User: The target is a peptidase M10 metallopeptidase domain-containing protein from Pseudomonas.

Target sequence: MRHAAWANNSASRQPLTLYLVLHNDTSHHGTQELRQDYFAWLIKDLESFTGRYVRLAFIRDVPGLTDFAYQSDDVDETYYAWKNRMDRYVIDNGLERNATTKYLLLTQNRINSKTLGASTDKSYTGIASLETFAIPAHELGHMLGGTHEAAEVI

Starting minibinder: VSRYENKPPAEHRLALIDALARGSKVDVARLKARVEELGRELEAAGKTDEQIWLALWRLALREIKAAQ

The two are predicted to dock like this:
């Protein structure tokens, strides 16, 4: 419990934790490349905006999760199927289920010809194509929109 | 379900601004007007959708933080 006590010191806020779930089709992207090219700028922006340290964690090569069939013309059905799959993994692995922890599936391809990412305003999870750097940020913004700074988490 | 779509970018920008501004002290109507104005200026300057999105994202974050 020593770690929890130090993390709860009044001088620091709970980190915003971002689990990046790497779909199997992103295997040619290294995690260092993703940190530098897609997420470093976003981390800085989010740290400035929220006043929280932002932690990235990568999840890769998990049968039943990172092989999720996300390409579909029915985005709503696909999003909720993904959420159910992500929910199962979070529960089974004892991962955090709180307002400052978000899970984002990163995919090589679009969900369909019109849709490059999906989330909901009150969700902890979403789907984002790596087609451009803006897509993960856009979906994360919606996931954070249901959570105001510290006041929403009280 | 909120979505990132290949069109229409202006609608995506305004929806995201609403989400980011929720619960802040920022004047949302004024912020949206500034976002629209900057978006038009950058479009006229030939910037890509991604360049415009990033500029508007940072404008919004700066204004929301300053209003805190």
């Amino acid at each position: 419990m020593r770690h929890a006590a130090w993390a709860n010191n009044s001088a620091s806020r709970q980190p915003l934790t971002l689990y990046l779930v790497l779909h199997n089709d992103t295997s040619h992207h290294g995690t260092q490349e993703l940190r530098q090219d897609y997420f470093a700028w976003l981390i800085k922006d989010l740290e400035s905006f929220t006043g929280r340290y932002v932690r990235l964690a990568f999840i890769r090569d998990v049968p039943g999760l990172t092989d999720f069939a996300y390409q579909s013309d029915d985005v709503d059905e696909t999003y909720y199927a993904w959420k159910n799959r992500m929910d199962r993994y979070v529960i089974d692995n004892g991962l955090e289920r709180n307002a400052t922890t978000k899970y984002l599936l990163l995919t090589q391809n679009r969900i369909n010809s019109k849709t490059l990412g999906a989330s909901t305003d009150k969700s902890y999870t979403g789907i984002a194509s790596l087609e451009t750097f803006a897509i993960p940020a856009h979906e994360l913004g919606h996931m954070l929109g249901g959570t105001h700074e510290a006041a929403e988490v009280i | 379900v909120s979505r990132y779509e290949n069109k229409p970018p202006a609608e995506h920008r305004l929806a995201l601004i609403d989400a980011l501004a929720r619960g802040s002290k920022v004047d949302v109507a004024r912020l949206k007007a500034r976002v629209e104005e900057l978006g038009r200026e950058l479009e006229a300057a030939g910037k890509t959708d991604e360049q415009i999105w990033l500029a508007l994202w940072r404008l919004a974050l700066r204004e929301i933080k300053a209003a805190q």

Structures and binding outcomes alike are computed, with no experiment behind them.

What do the binder mutations H12Y and L61P do to predicted binding?

Model: Predicted binding becomes weaker. H12, in the binder's first helix, only grazes target H138, while L61, in its third helix, rests against target F49. The variant has no reliable placement on the target. Proline could disrupt the helix and that hydrophobic contact, but the two mutations cannot be judged separately.

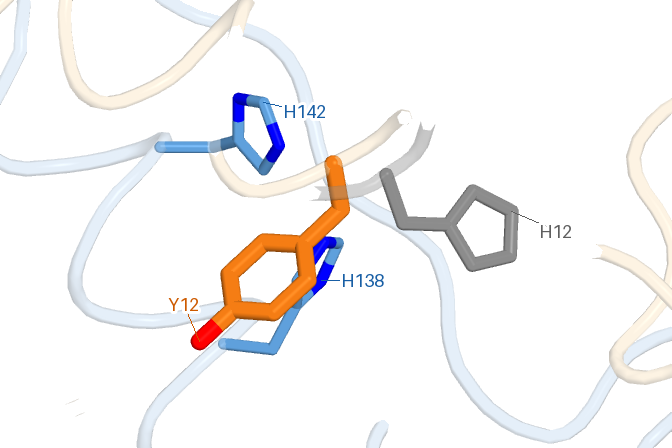
H12Y near target H138 and H142, overlaid on the earlier pose, with the old side chain gray, the new one orange and target residues blue. Here and below, any dashes link polar atoms that lie close in one sampled model; only those that persist from model to model count as bonds in the text.

User: Does A15P make a better or a worse binder?

Model: A better one, by prediction, and it becomes the best design so far. In the first helix, alanine hardly reaches target H142, whereas proline packs against it, perhaps because its ring offers more surface. Binder W53 also gains contact with target F133, while it and binder L16 lose contact with target H138.

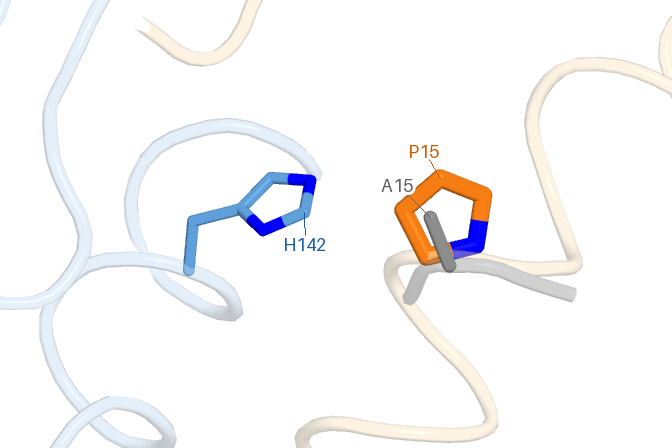
A15P beside target H142.

User: What happens to affinity with K65L?

Model: Predicted affinity falls sharply. K65, in the third helix, hydrogen-bonds to the backbone of target S48 and lies against F49. Leucine is hydrophobic but cannot donate that bond, which may be why the variant's position is uncertain.

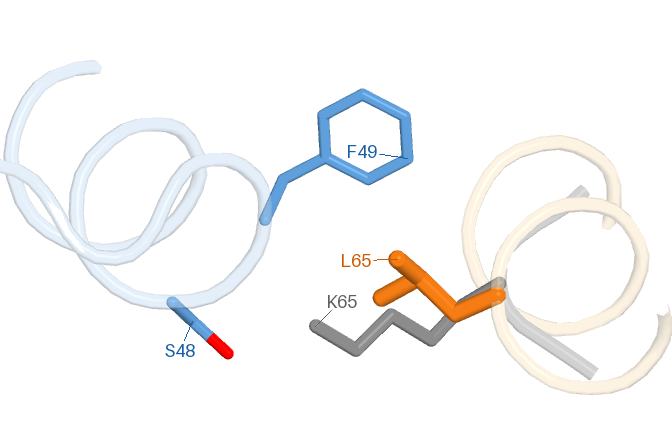
K65L overlaid on the earlier pose, with target S48 and F49.

User: Does W57K weaken or strengthen the binder's grip?

Model: It greatly weakens the predicted grip. W57, in the third helix, packs against target W41 and L42 and hydrogen-bonds to D45. With lysine, no dependable arrangement emerges. Lysine could pair with an aspartate, but probably cannot replace the broad ring covering those hydrophobic residues.

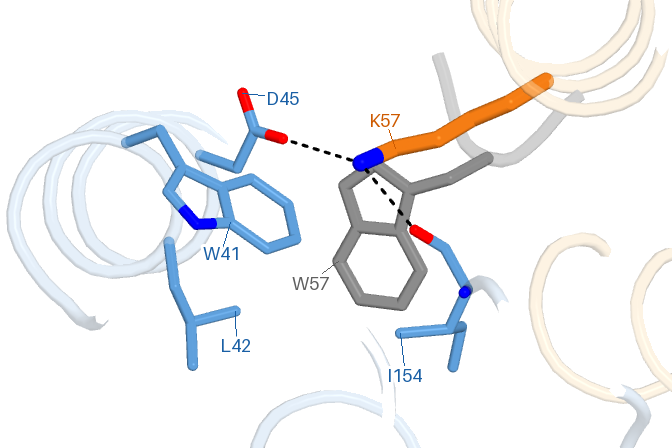
W57K among target W41, L42 and D45.

User: Which binds more tightly, the variant with E50D and I64F or the best design so far?

Model: The best design so far, in the predictions. Both positions are in the third helix, E50 against target F133 and I64 against F49. Aspartate shortens one side chain and phenylalanine enlarges the other. Either could spoil the fit, and the variant's pose is too uncertain to say which.

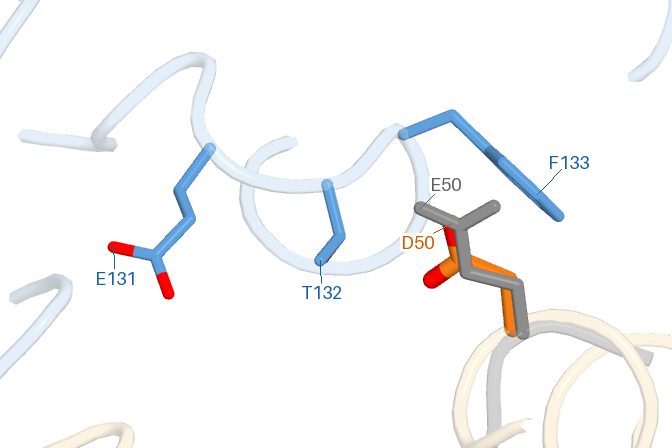
E50D near target E131, T132 and F133.

User: What consequence does N6R have for binding?

Model: Binding is predicted to weaken. N6, in the loop after the binder's first strand, makes a backbone-to-backbone hydrogen bond with target K114. The variant has no trustworthy pose. Arginine could in principle keep that bond, so the cause may be a different loop shape or a positive charge near the lysine.

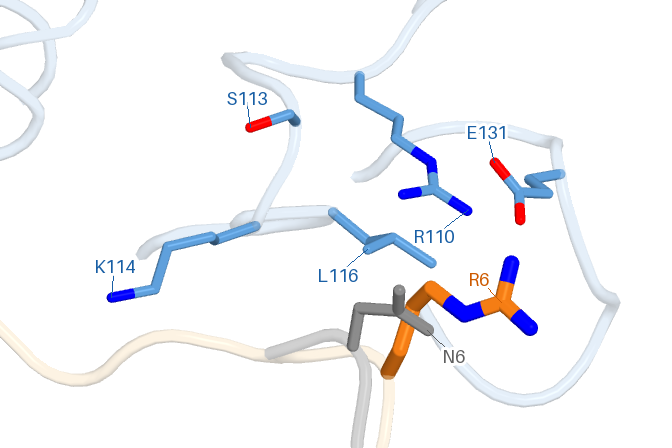
N6R near target R110, S113 and K114.

User: Is the binder better or worse with E5N, E50I and K65R?

Model: Worse, as predicted. E5, in the first strand, just brushes target K114 and L116. E50 contacts target F133, and K65 engages S48 and F49. Arginine keeps the charge at 65 but changes its geometry. The variant cannot be placed with confidence, and no single mutation can be blamed.

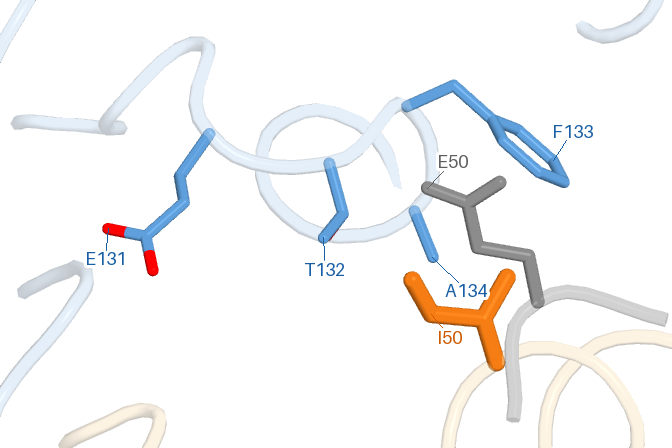
E50I with target T132, F133 and A134.

User: How does affinity respond to V1A with L54N?

Model: Computed affinity falls. V1, at the binder's tip, nestles among target D76, Y79, Y80, A118 and T120. L54, in the third helix, lies against target W41 and F133. Both mutations remove hydrophobic surface from aromatic neighbours, a plausible reason why no clear binding mode remains.

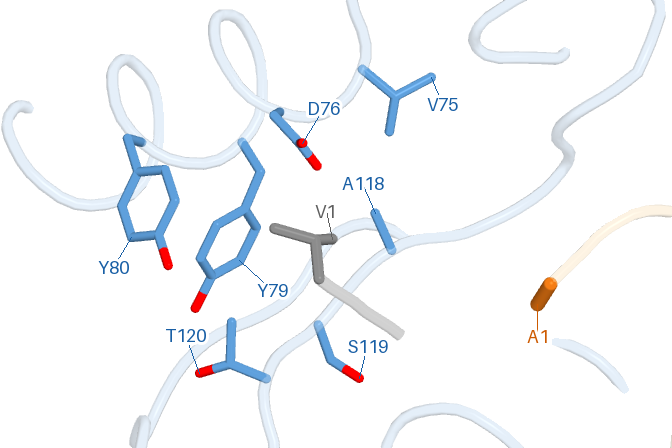
V1A overlaid on the earlier pose, among target D76, Y79, Y80, A118 and T120.

User: Does V1A alone loosen or tighten the grip?

Model: It loosens the predicted grip and again leaves the pose unresolved. Alanine's methyl probably fills the space beside target Y79 and Y80 less well than valine does. V1A is therefore enough to cause a loss, while the effect of L54N remains unknown.

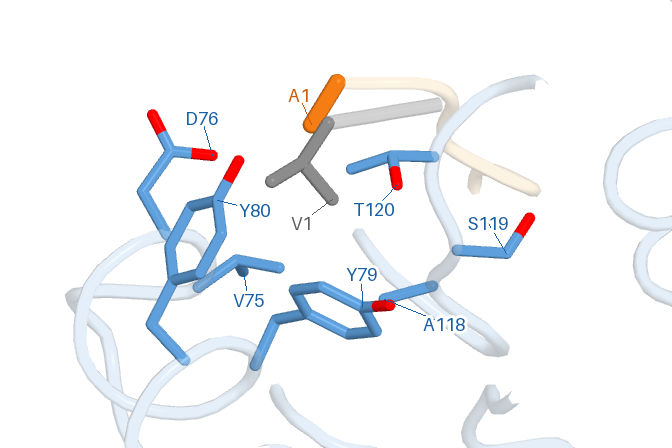
V1A beside target D76, Y79 and Y80.

User: Which holds the target more tightly, the E50L variant or the best design so far?

Model: The predictions favor the best design so far. Leucine might seem a natural partner for target F133, which E50 touches, yet the variant finds no convincing position. Hydrophobicity alone seems insufficient here.

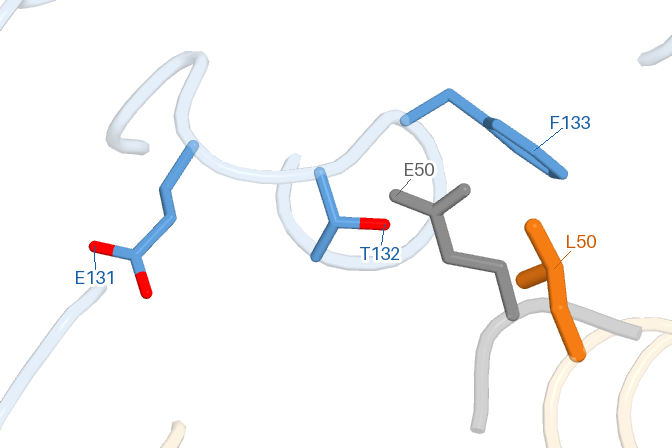
E50L near target E131, T132 and F133.

User: What does E50T do to binding?

Model: Modelled binding becomes weaker, with no secure pose. Threonine is polar but short, and less suited to a helix. Every replacement tried beside target F133 lacks glutamate's combination of reach and an acidic tip, which may be what this position needs.

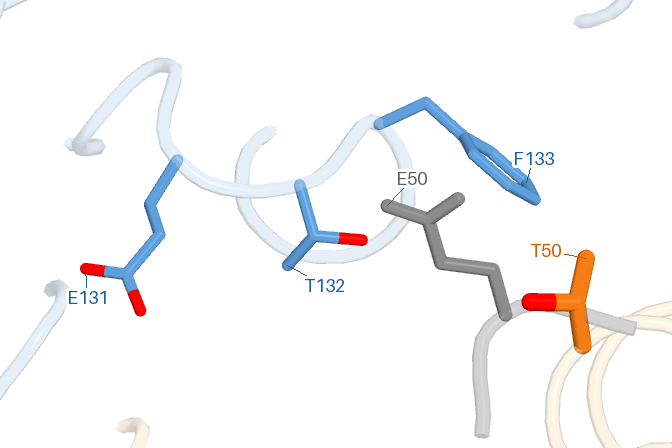
E50T with target E131, T132 and F133.

User: Does S2A give a better or a worse binder?

Model: A better predicted binder, so it joins A15P in the best design so far. In the first strand, both serine and alanine pair backbones with target S119 and pack against H142, where a methyl may sit more comfortably than a hydroxyl. Elsewhere, binder A19 moves from target G145 to H142, L20 gains target G141, and R22 gains a salt bridge to target D121. Binder P15 loses its packing against H142.

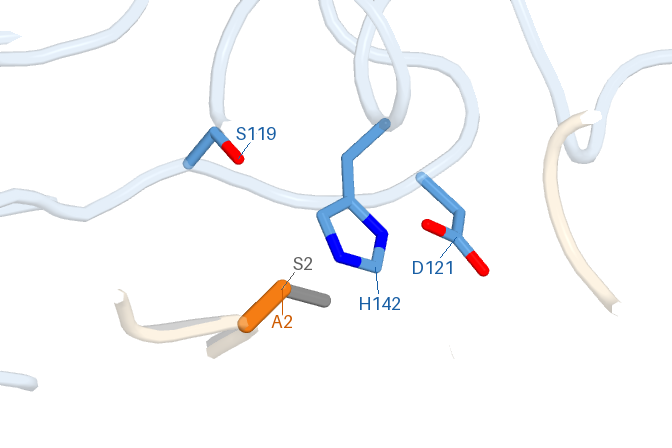
S2A with target S119, D121 and H142.

User: What happens to affinity when K65Y is introduced?

Model: Predicted affinity drops steeply, and the pose becomes unreliable. K65 touches target S48 and F49 and hydrogen-bonds to the S48 backbone. Tyrosine can donate a bond too, but from a rigid ring. Given the leucine and arginine variants, lysine's slender chain and terminal amine may fit especially well.

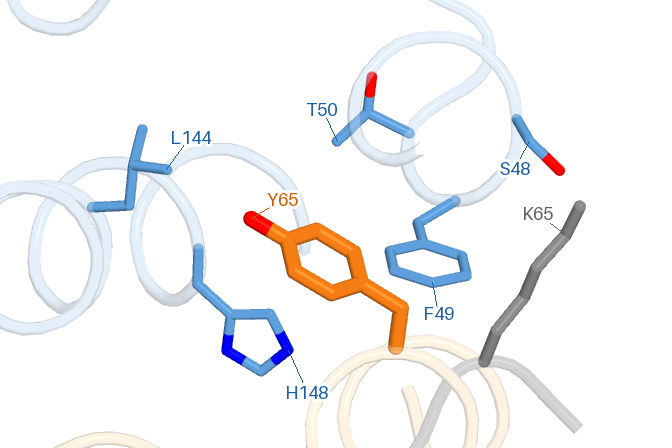
K65Y near target S48, F49 and T50.

User: Do V1I and R3V together weaken or strengthen the grip?

Model: They weaken it greatly in the prediction, leaving no credible placement. Isoleucine adds bulk where V1 meets target Y79 and Y80. Valine at 3, in the first strand, cannot make R3's salt bridge to target D76 and has less reach toward V75 and T115. Either mutation could contribute.

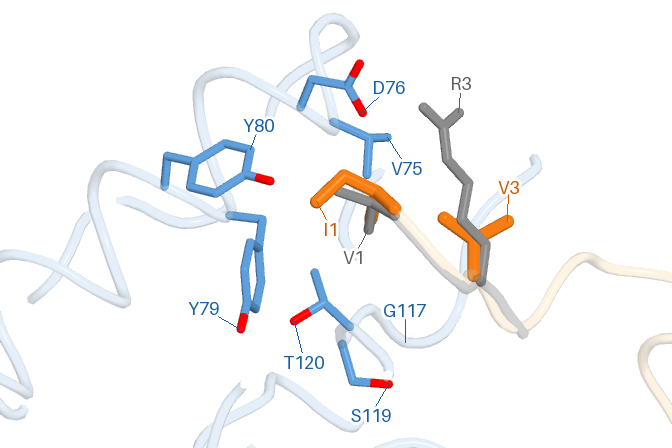
V1I and R3V near target V75, D76, Y79 and Y80.

User: Which binds more tightly, the R3L variant or the best design so far?

Model: The best design so far is expected to, and the variant's pose is uncertain. Leucine could offer packing to target V75 and T115, but has no charge for D76. Both replacements of R3 remove that salt bridge, suggesting that it matters.

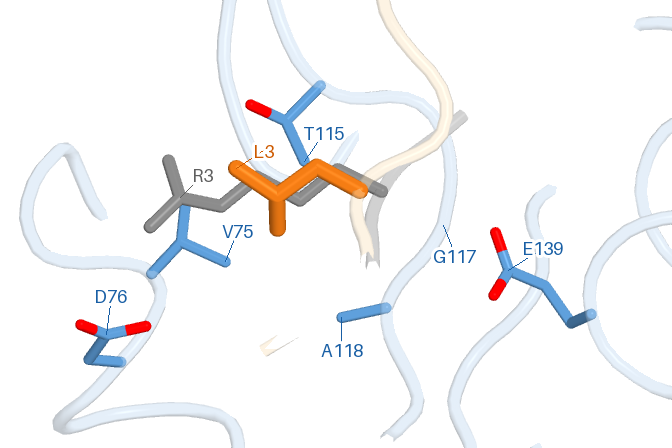
R3L with target V75, D76 and T115.

User: What consequence do K7R, P15D and R22S have for binding?

Model: Predicted binding becomes much stronger, and all three enter the best design so far. Loop position 7 has no lasting target contact either way, and D15, like P15 by now, only skims target H142. In the loop after the first helix, S22 gives up R22's salt bridge to target D121, keeps contact with G146 and hydrogen-bonds to the T147 backbone. A short polar side chain may suit that close approach, but no mutation can be credited alone.

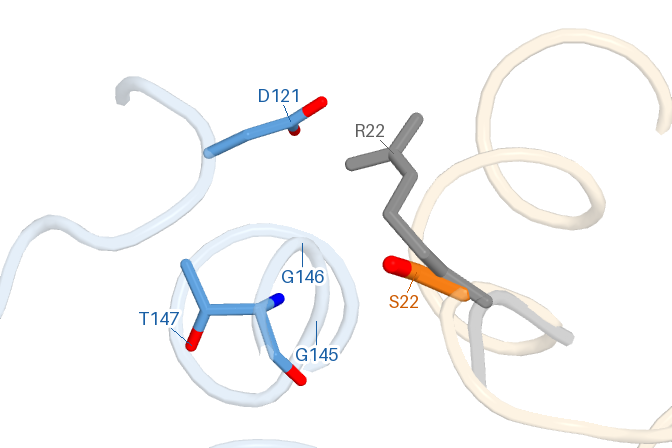
R22S with target D121, G146 and T147.

User: Is the binder better or worse with A2S?

Model: Far worse, by prediction. Serine keeps the backbone bond to target S119 and the packing against H142, while binder W53 trades target F133 for H138. These contacts do not explain so large a loss, but alanine is now favored over serine in two backgrounds, and it stays.

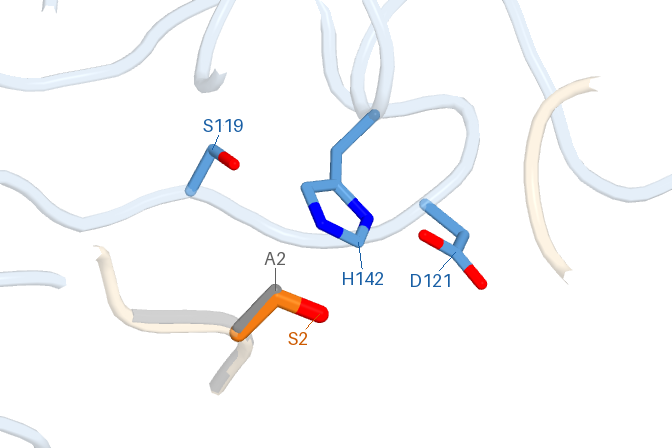
A2S beside target S119, D121 and H142.

User: What happens to affinity with H12N and A33R?

Model: Computed affinity rises, and both are kept. N12, like histidine, hardly touches target H138, and position 33, in the second helix, makes no steady target contact. Binder E5 gains packing and a hydrogen bond with target T115, and N6 bonds to the backbone of target S113. Meanwhile, binder Y4 loses target A134, W53 loses A137, and W57 loses its bond to D45. These mixed shifts leave the cause unclear.

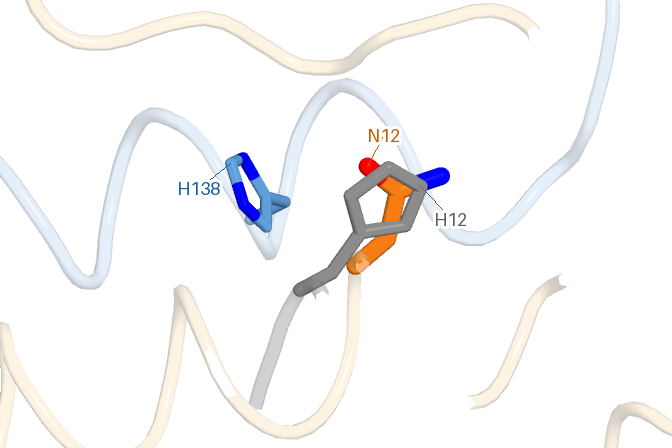
H12N near target H138.

User: Does R13M weaken or strengthen the grip?

Model: It strengthens the predicted grip and is carried forward. Neither residue at this first-helix position stays in contact with the target, so the effect is presumably indirect. Binder N12 gains a backbone hydrogen bond to target H138, L16 gains H142, and Y4 regains A134. Y4 loses packing against target L116 and G117, and binder E5 loses its bond to T115.

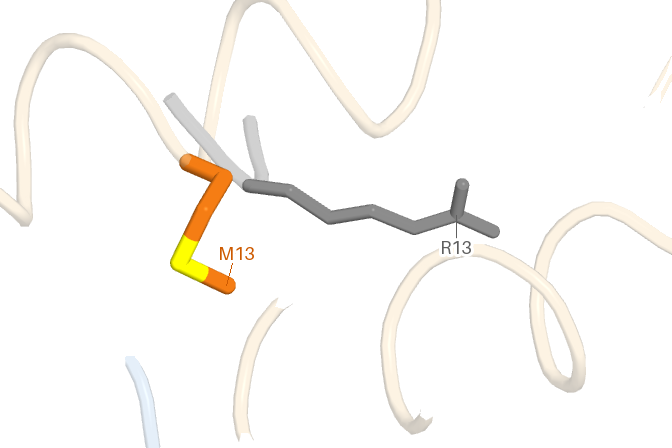
R13M, with no target residue close enough to be drawn.

User: Which design is best overall?

Model: The one carrying S2A, K7R, H12N, R13M, A15D, R22S and A33R. Its interface is confidently modelled, and it is predicted to bind far better than the starting design.

Final sequence: VARYENRPPAENMLDLIDALASGSKVDVARLKRRVEELGRELEAAGKTDEQIWLALWRLALREIKAAQ

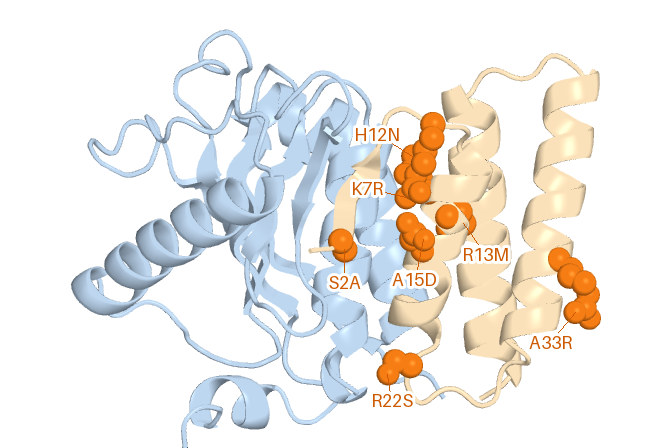
The whole final complex, with the target pale blue, the binder pale orange and side chains that differ from the start as orange spheres.

User: What does this target want from a binder?

Model: The predictions favor a short strand pairing with the backbone of target L116, G117 and S119. They prefer valine at binder position 1 against target Y79 and Y80, alanine at 2 against H142, and arginine at 3 for D76. Binder Y4, never varied, lies against target A134, I135 and H138, and N6 bonds to the backbone of target K114.

In the first helix, binder L16, A19 and L20, also unvaried, cover target H138, G141 and H142. The third helix supplies a hydrophobic face, with W53, L54 and W57 around target W41, and L61 and I64 against F49. Polar residues complete it: binder E50 packs against target F133 and now hydrogen-bonds to T132, R58 pairs with D45, and K65 bonds to the S48 backbone.

The predictions argue against shrinking binder V1, restoring serine at 2, removing R3's charge, putting arginine at 6, or replacing E50, W57 or K65. They leave more room at the margins, since the predicted gains, apart from S2A, come from variants that alter loops or positions with little or no target contact.